Interviewer: The target is a YbjN domain-containing protein from Bacilli, possibly just one domain of it.

Target sequence: MNHAQNFERYITQSNIGYDLIPFEDGAKGFRFYQQLENGPQLLLGVLFNANDSIVDITVFNIAKITNPLKVEMYLNLLNELNNQYRYTKFAKVDNEIQANYSLPLIENQDMSDIIVELMLLVLRSVEDSFPKIMKLQWA

Starting minibinder: QSTAGFTKEQKAEFIKNSPPKKKLAPEKLDIGEAAEFKKLMARLKSPKSDLKLSDLTPRQRSIIRKSAKANKKEIDAVIKKQQ

This is the structural model for those sequences.
Amino acid sequence: MNHAQNFERYITQSNIGYDLIPFEDGAKGFRFYQQLENGPQLLLGVLFNANDSIVDITVFNIAKITNPLKVEMYLNLLNELNNQYRYTKFAKVDNEIQANYSLPLIENQDMSDIIVELMLLVLRSVEDSFPKIMKLQWA
Amino acid sequence: QSTAGFTKEQKAEFIKNSPPKKKLAPEKLDIGEAAEFKKLMARLKSPKSDLKLSDLTPRQRSIIRKSAKANKKEIDAVIKKQQ
Repeated sequence: MNHAQNFERYITQSNIGYDLIPFEDGAKGFRFYQQLENGPQLLLGVLFNANDSIVDITVFNIAKITNPLKVEMYLNLLNELNNQYRYTKFAKVDNEIQANYSLPLIENQDMSDIIVELMLLVLRSVEDSFPKIMKLQWA
Repeated sequence: QSTAGFTKEQKAEFIKNSPPKKKLAPEKLDIGEAAEFKKLMARLKSPKSDLKLSDLTPRQRSIIRKSAKANKKEIDAVIKKQQ
């Protein structure tokens, strides 16, 4: 079963806008732009690994840490958020806050609808947490 | 190589041709709109809901219109039921 191909078919049939970004090793990335209701437009990526066995859902550029004196405060906030949300992982990657959810792909099962639901779950947790993240950034 | 998430190289490729703000093609849905379409259709089809096509906001009508090609039979059935 080709999960990336099934996923592309699913989102195309749903008329969802995306960009496909293939990688030389065979991994396939799907790029989405999602406007938060009360926030910025965010970049969402869905990455199928080269052997089609894991999918990663990542929201990029939630915030940039430009003041190194705030790093510890950001880490404490991330710990709070990770205790609040069952699935979404909030992390500092370099000087950027990201949110992620990864799952294994089950052989012989089309998981496209589940992946879209998880994309929504991650986006909702980011939208819910965004005011707290921005409050820390402005403080 | 089973580390989770995008590598630096993969992230760089995602960002490479991405403008600071990307406009979605006008006839495409974003993920949130696709979810709202499913909710709207469930309400429109439910016998326990009195939601009519005439009650939809302009935004909700746009979501239905963008979904019409892929969901024509389902949308047409709702239209007929409510006429």

Designer: Every structure here is computed, and every effect comes from a model's assessment of the interface rather than a measurement.

Interviewer: Is making F6->Y, S18->P, K22->M and I31->A together in the binder neutral for predicted binding?

Designer: No, it's predicted to be severely detrimental, so we keep the starting design. The model can't place this variant reliably. Binder I31 normally rests among target I16, F32, M119, L120 and L123, which alanine would struggle to reach. Proline and methionine also remove the side chains that hydrogen-bond to target Y33 and pair with target D19. Any of these could contribute.

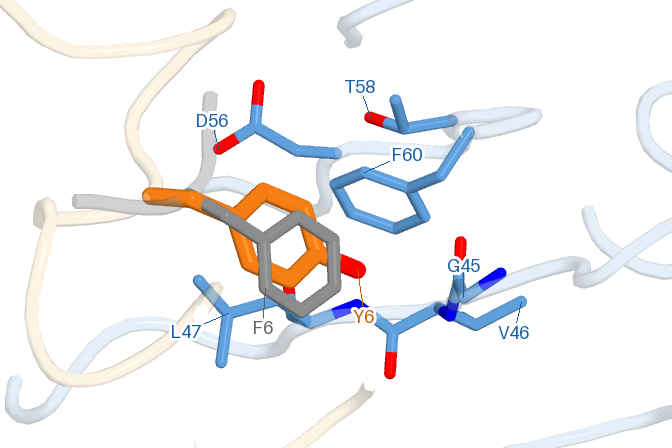
F6->Y near target L47, T58 and F60, with the old side chain gray, the new one orange and target residues blue. The close-ups each come from a single predicted structure, whose polar contacts are dashed; the discussion ignores those that don't recur across predictions.

Interviewer: Assume Q10->R and E27->N are introduced. Is binding predicted to drop?

Designer: No, it's predicted to rise, and this becomes the working design. Arginine keeps glutamine's contacts with target F23 and L47, and its charged tip adds a salt bridge to target D25. Binder position 27 holds target N15 through its backbone either way. The salt bridge is a plausible explanation, though the mutations aren't separated.

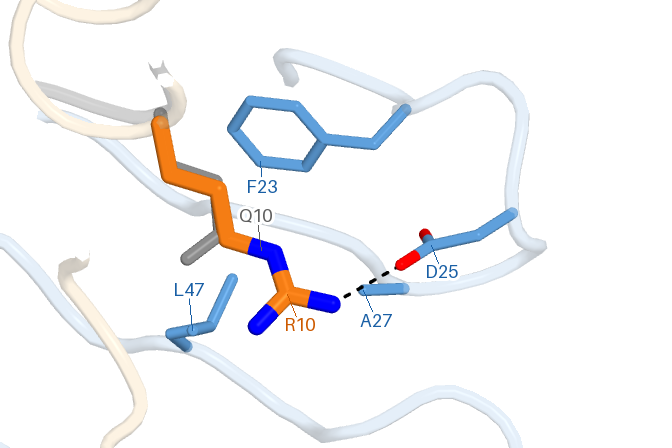
Q10->R beside target F23, D25 and L47.

Interviewer: What happens to binding if we go with G32->F?

Designer: The prediction improves, so we carry it forward. Glycine, in the binder's second helix, only grazes target Q34 and L120. The phenyl ring lies against both and extends to target L36, E37, L123 and R124, probably helping by covering a partly hydrophobic surface.

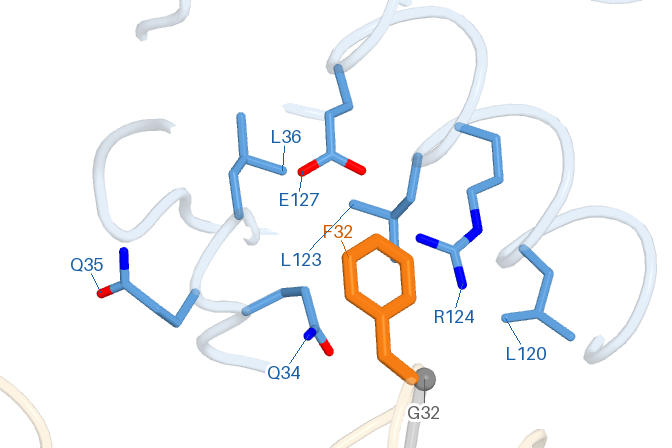
G32->F near target Q34, L36, L120, L123 and R124.

Interviewer: Is the combination F6->Y, E13->A, K66->N and N71->S a neutral change?

Designer: No, it's predicted to be detrimental, and we drop it. Tyrosine adds a hydrogen bond to the backbone of target G45, and alanine still meets target F23. But the binder's third helix loses its hydrogen bonds to target N15, from position 66 and neighbouring S67. That loosening may matter, though no single mutation can be blamed.

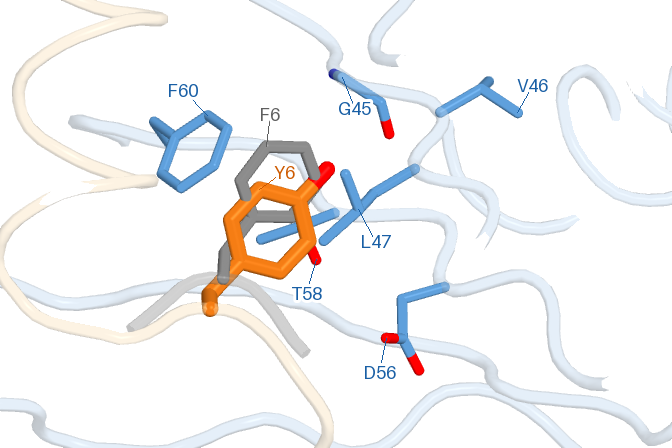
F6->Y among target G45, L47, D56, T58 and F60.

Interviewer: Suppose we introduce F14->L and N17->Y. Does predicted binding fall?

Designer: No, it stays level, and the working design stands. In the binder's first helix, leucine gives up the ring's contacts with target F23, F30 and G45 but finds L43 and F60. Tyrosine brings a previously idle position against target I21 and P22. The gains and losses may cancel.

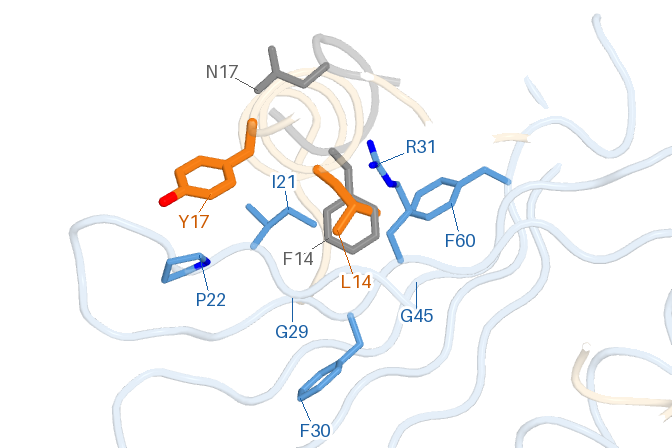
F14->L and N17->Y near target I21, P22, R31 and F60.

Interviewer: What happens with F32->N?

Designer: Predicted binding gets weaker, so phenylalanine stays. Asparagine just brushes target Q34 and L120, and binder D30 loses its hydrogen bond to Q34. A short polar amide seems a poor substitute for the ring over these target leucines.

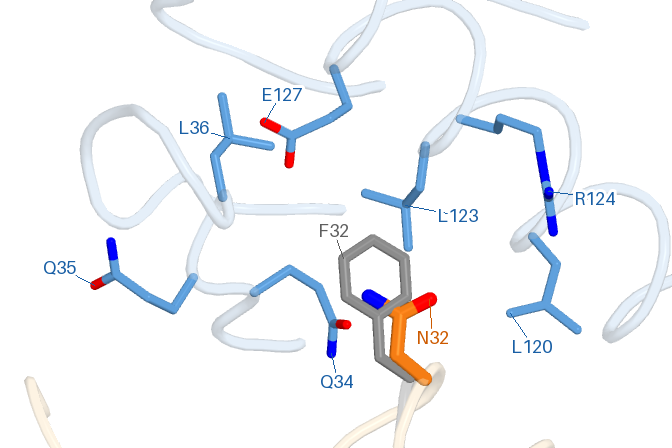
F32->N facing target Q34, L36, L120 and L123.

Interviewer: Is T3->F neutral as far as binding goes?

Designer: Yes, neutral in the prediction, so it isn't adopted. Threonine, near the binder's N-terminus, has no lasting partner, whereas phenylalanine settles onto target strand residues A91, V93, Q98, A99 and N100. The contacts don't explain why that extra coverage brings no gain.

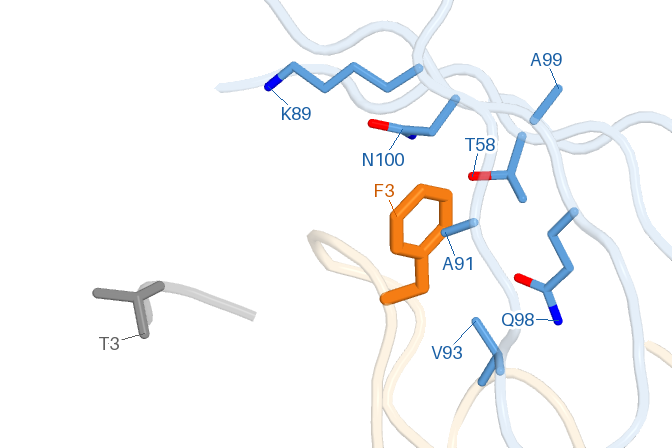
T3->F near target A91, V93, Q98 and N100, with the old binder overlaid on the new pose.

Interviewer: Assume N27->L and F32->M go in. Is binding predicted to drop?

Designer: Yes, it's predicted to drop, and we leave both out. Leucine preserves the backbone hydrogen bond to target N15, although binder S67 loses its own bond there. Methionine reaches target Q34, L123 and R124 but misses L36, E37 and L120. Its flexible chain may cover this surface less well than a ring, but position 27 could also be responsible.

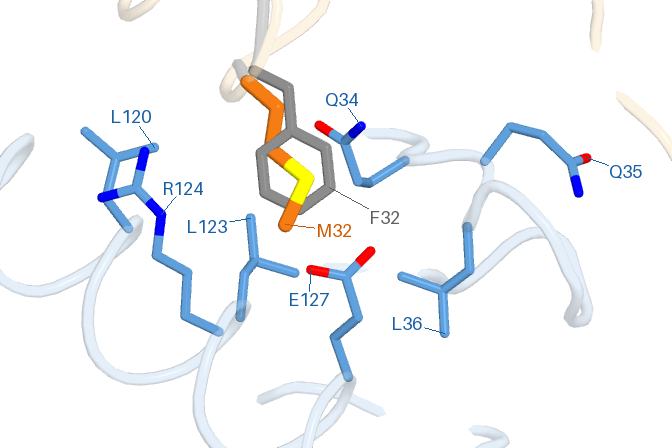
F32->M near target Q34, L120, L123 and R124.

Interviewer: What if we go with R10->H, S18->A, D30->E and N71->L?

Designer: Predicted binding gets much weaker, so none is kept. Histidine replaces the salt bridge to target D25 with a hydrogen bond. Alanine loses serine's hydrogen bonds to target R31 and Y33, glutamate still bonds to target Q34 but sits less snugly, and leucine finds no partner. Several small losses may add up, though they don't clearly explain so large a fall.

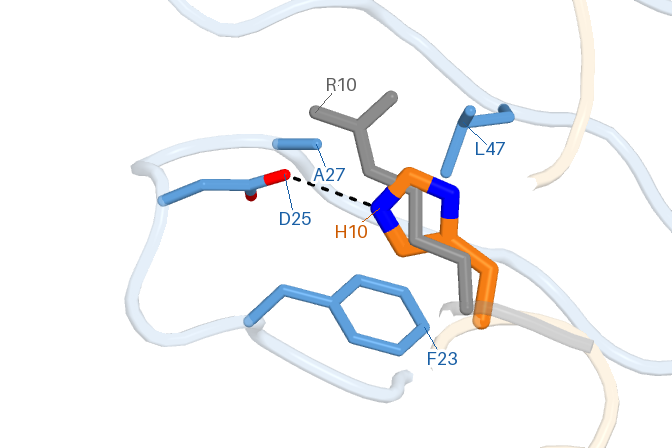
R10->H beside target F23, D25 and L47.

Interviewer: Is F6->Y with I15->V a neutral change?

Designer: Yes, it's predicted to be neutral, and the working design is unchanged. Tyrosine stays against target L47, T58 and F60, trading G45 and V46 for D56. Binder position 15 only skims the target with either side chain. Tyrosine thus looks tolerable at position 6, suggesting that its companions caused the earlier declines.

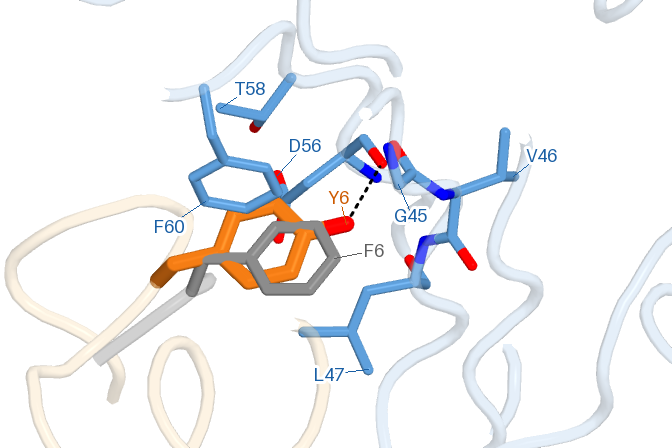
F6->Y near target L47, D56, T58 and F60.

Interviewer: Assume E13->K, F14->L, K21->I and I31->M. Does binding drop?

Designer: No, it's predicted to stay level, and we don't adopt them. Lysine adds a hydrogen bond to the backbone of target P22, leucine covers less than phenylalanine, and isoleucine stays clear of the target. Methionine keeps target M119, L120 and L123, so another sizeable hydrophobic side chain apparently fits at binder position 31.

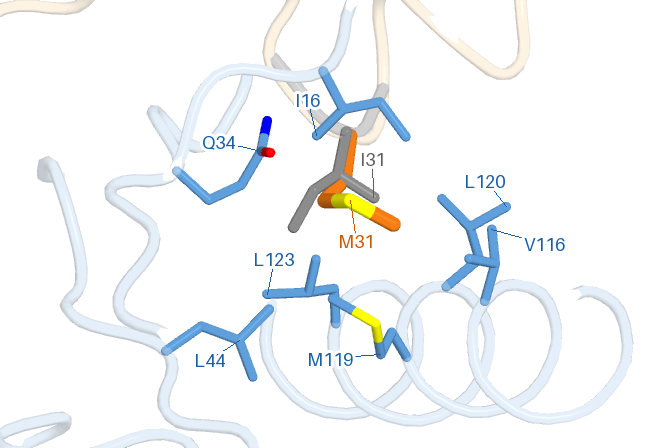
I31->M among target I16, M119, L120 and L123.

Interviewer: What does A70->S do to binding?

Designer: Nothing really; the prediction is roughly unchanged, and alanine stays. Its methyl group, on the binder's third helix, leans on target N15. Serine makes only glancing contact, which suggests this particular touch contributes little.

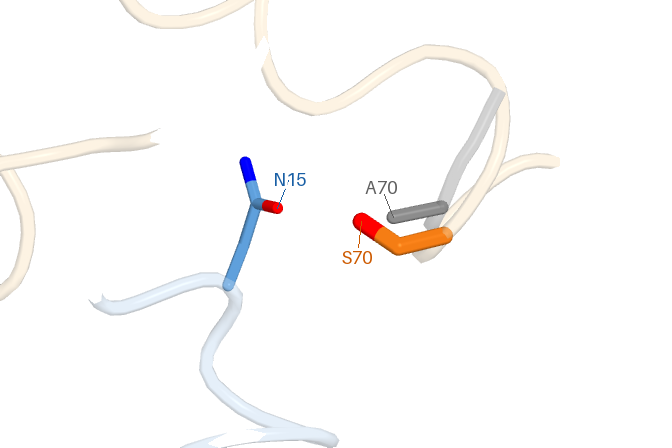
A70->S beside target N15.

Interviewer: Are F6->Y and L29->S neutral together?

Designer: No, they're predicted to be detrimental and are set aside. Tyrosine again bonds to the backbone of target G45. Serine retains the loop's backbone pairing with target N15 and G17, but swaps leucine's close fit against N15 for a hydrogen bond. Since tyrosine is tolerated in another round, I suspect the loss of leucine, whose bulk may steady this binder loop.

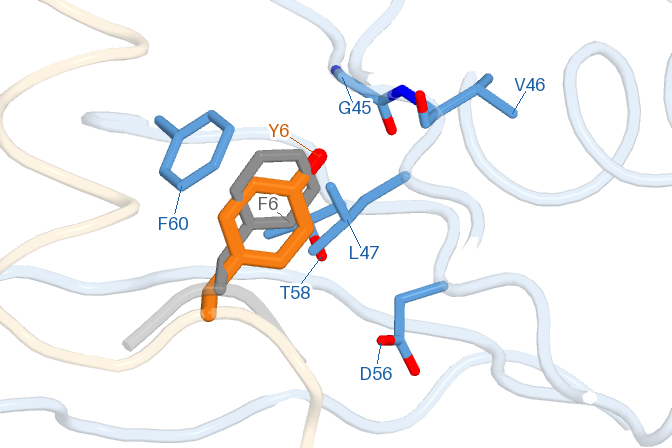
F6->Y beside target G45, L47, T58 and F60.

Interviewer: Suppose we add Q1->L, I15->L, N17->W and K28->R. Is binding predicted to drop?

Designer: Yes, it is, so we keep the working design. Neither leucine engages much. Tryptophan reaches target I21 and P22, and arginine adds a hydrogen bond to target N15. Meanwhile, binder F14 loses target F23, and binder S18 and K22 lose their hold on target Y33. The bulky tryptophan may disturb its neighbours, but it isn't tested alone.

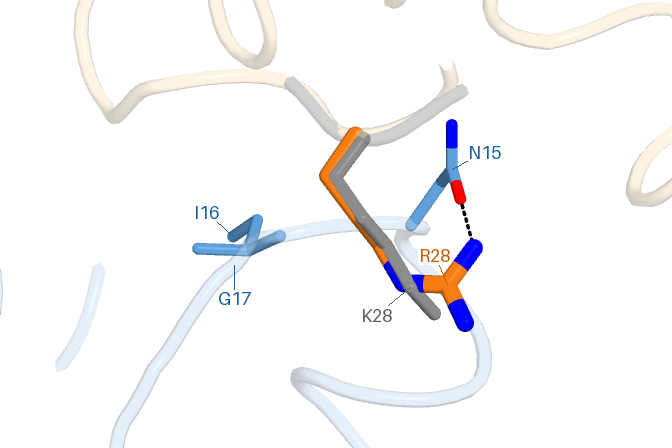
K28->R near target N15, I16 and G17.

Interviewer: What happens if we go with T3->F, F6->W, S18->A and F32->A?

Designer: Predicted binding improves, and all four enter the working design. Binder F3 spreads across the target's strands, including T58, K89, A91 and V93. Tryptophan keeps target G45, L47 and F60 while hydrogen-bonding to T58. Binder A18 rests against target R31, and neighbouring P19 gains a backbone hydrogen bond to target Y33. Alanine at 32 gives up the ring's broad coverage, leaving a backbone hydrogen bond to target Q34.

Since T3->F alone is neutral, the two N-terminal rings may work together and outweigh that loss. We can't credit any one mutation, however.

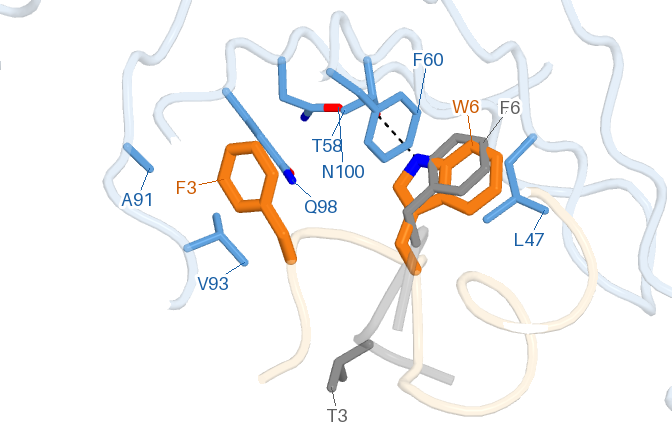
F6->W and T3->F near target L47, T58, F60, A91 and V93.

Interviewer: Is W6->L a neutral change?

Designer: No, it's predicted to be detrimental, so tryptophan remains. Leucine touches target L47 and F60 but loses G45 and the hydrogen bond to T58. Binder F3 also slips off target T58, A91 and V93, supporting the idea that the large ring helps seat its neighbour.

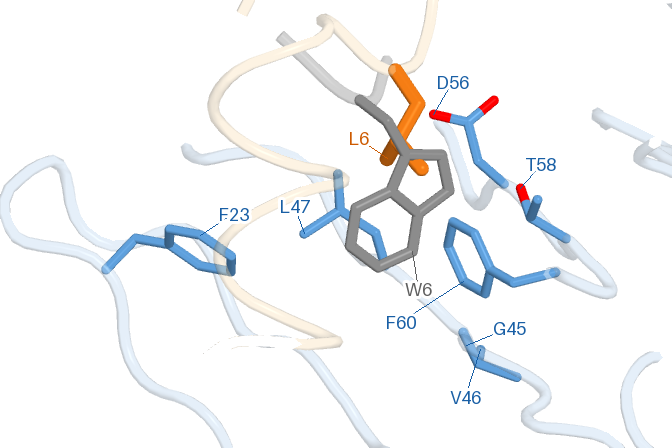
W6->L near target G45, L47, T58 and F60.

Interviewer: Assume F14->K is introduced. Is binding predicted to drop?

Designer: Yes, it's predicted to drop, and we retain phenylalanine. The ring sits amid target I21, F23, R31, L43 and F60. Lysine holds only F23, the binder shifts, and its F3 loses part of its footing. With leucine tolerated in earlier combinations, the likely problem is putting a positive charge into a largely hydrophobic site beside an arginine.

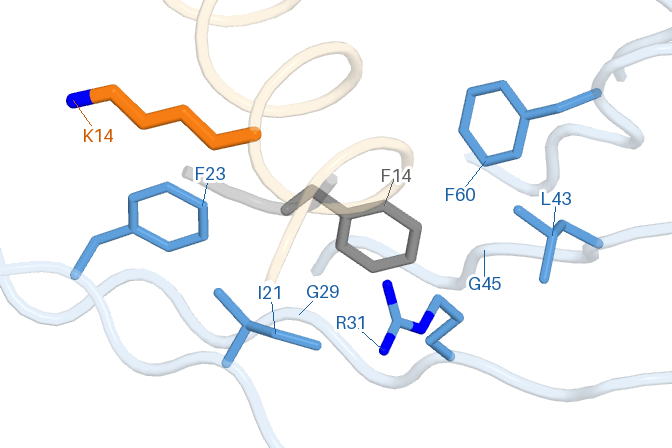
F14->K near target I21, F23, R31, L43 and F60.

Interviewer: What happens with E13->L, K28->M, A35->G and N71->D?

Designer: Predicted binding gets far weaker, and we discard the set. In the working design, binder E13 meets target F23, K28 lies along target N15 and G17, A35 touches target L120, and N71 is peripheral. The variant has no trustworthy placement to compare. Glycine might destabilize the binder's second helix, but that is conjecture.

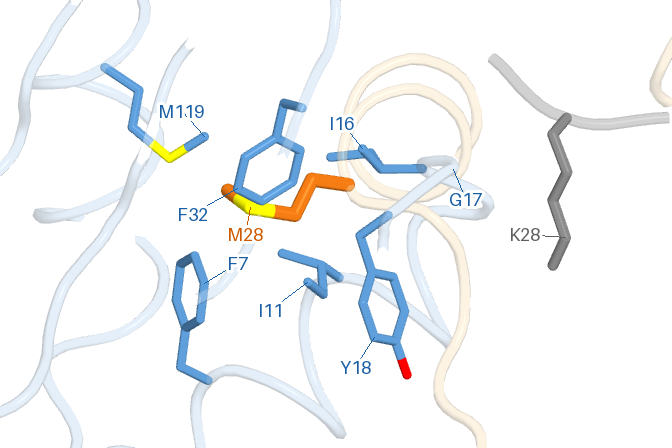
K28->M near target I16, G17 and Y18, with the variant overlaid on the earlier design's pose.

Interviewer: Is the set K11->L, P20->K, S62->D and K73->P neutral?

Designer: Yes, predicted binding is about the same, so the working design stands. Leucine makes firmer contact with target F60. Binder position 20 still only grazes target Y33 and Q41, while 62 and 73 stay off the interface, which may explain the small effect.

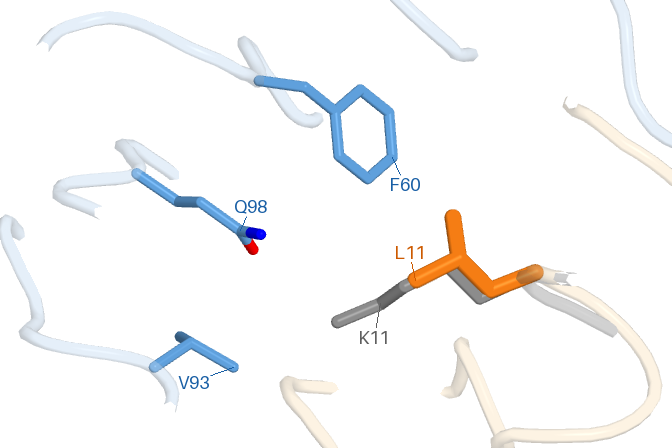
K11->L near target F60, V93 and Q98.

Interviewer: Which design comes out best overall?

Designer: The one from round 15, with a confidently modelled interface and far better predicted binding than the start. It carries T3->F, F6->W, Q10->R, S18->A, E27->N and G32->A.

Final sequence: QSFAGWTKERKAEFIKNAPPKKKLAPNKLDIAEAAEFKKLMARLKSPKSDLKLSDLTPRQRSIIRKSAKANKKEIDAVIKKQQ

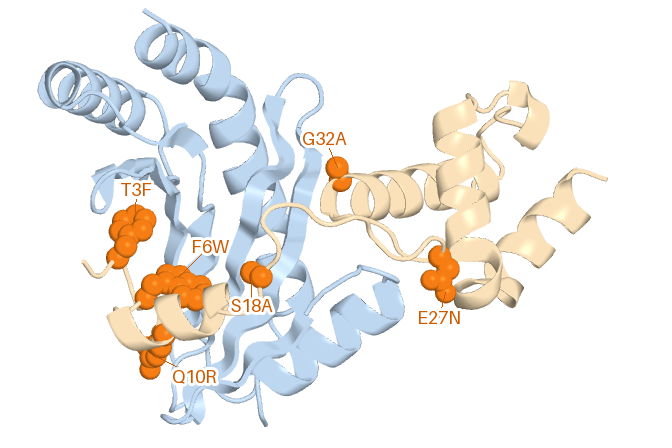
The whole final complex, with the target pale blue, the binder pale orange and side chains that differ from the start as orange spheres.

Interviewer: What does this target want from a binder?

Designer: The predictions favor hydrophobic coverage of its strands. That means an aromatic at binder position 6 against target L47, T58 and F60, with tryptophan alongside F3 in the best design. Position 14 suits phenylalanine, with leucine tolerated, and arginine at 10 can reach target D25.

Further along, the favored designs keep binder K22 paired with target D19, L29 aligned with target N15 and G17, and D30 bonded to target Q34. Position 31 appears to want a substantial hydrophobic side chain against target M119, L120 and L123. At 32, phenylalanine beats glycine and asparagine, although alanine serves in the best combination.

The predictions argue against lysine at 14, leucine at 6, asparagine at 32 and probably serine at 29. They also caution against counting on extra contacts alone, since a new ring can cover more of the target without improving predicted binding.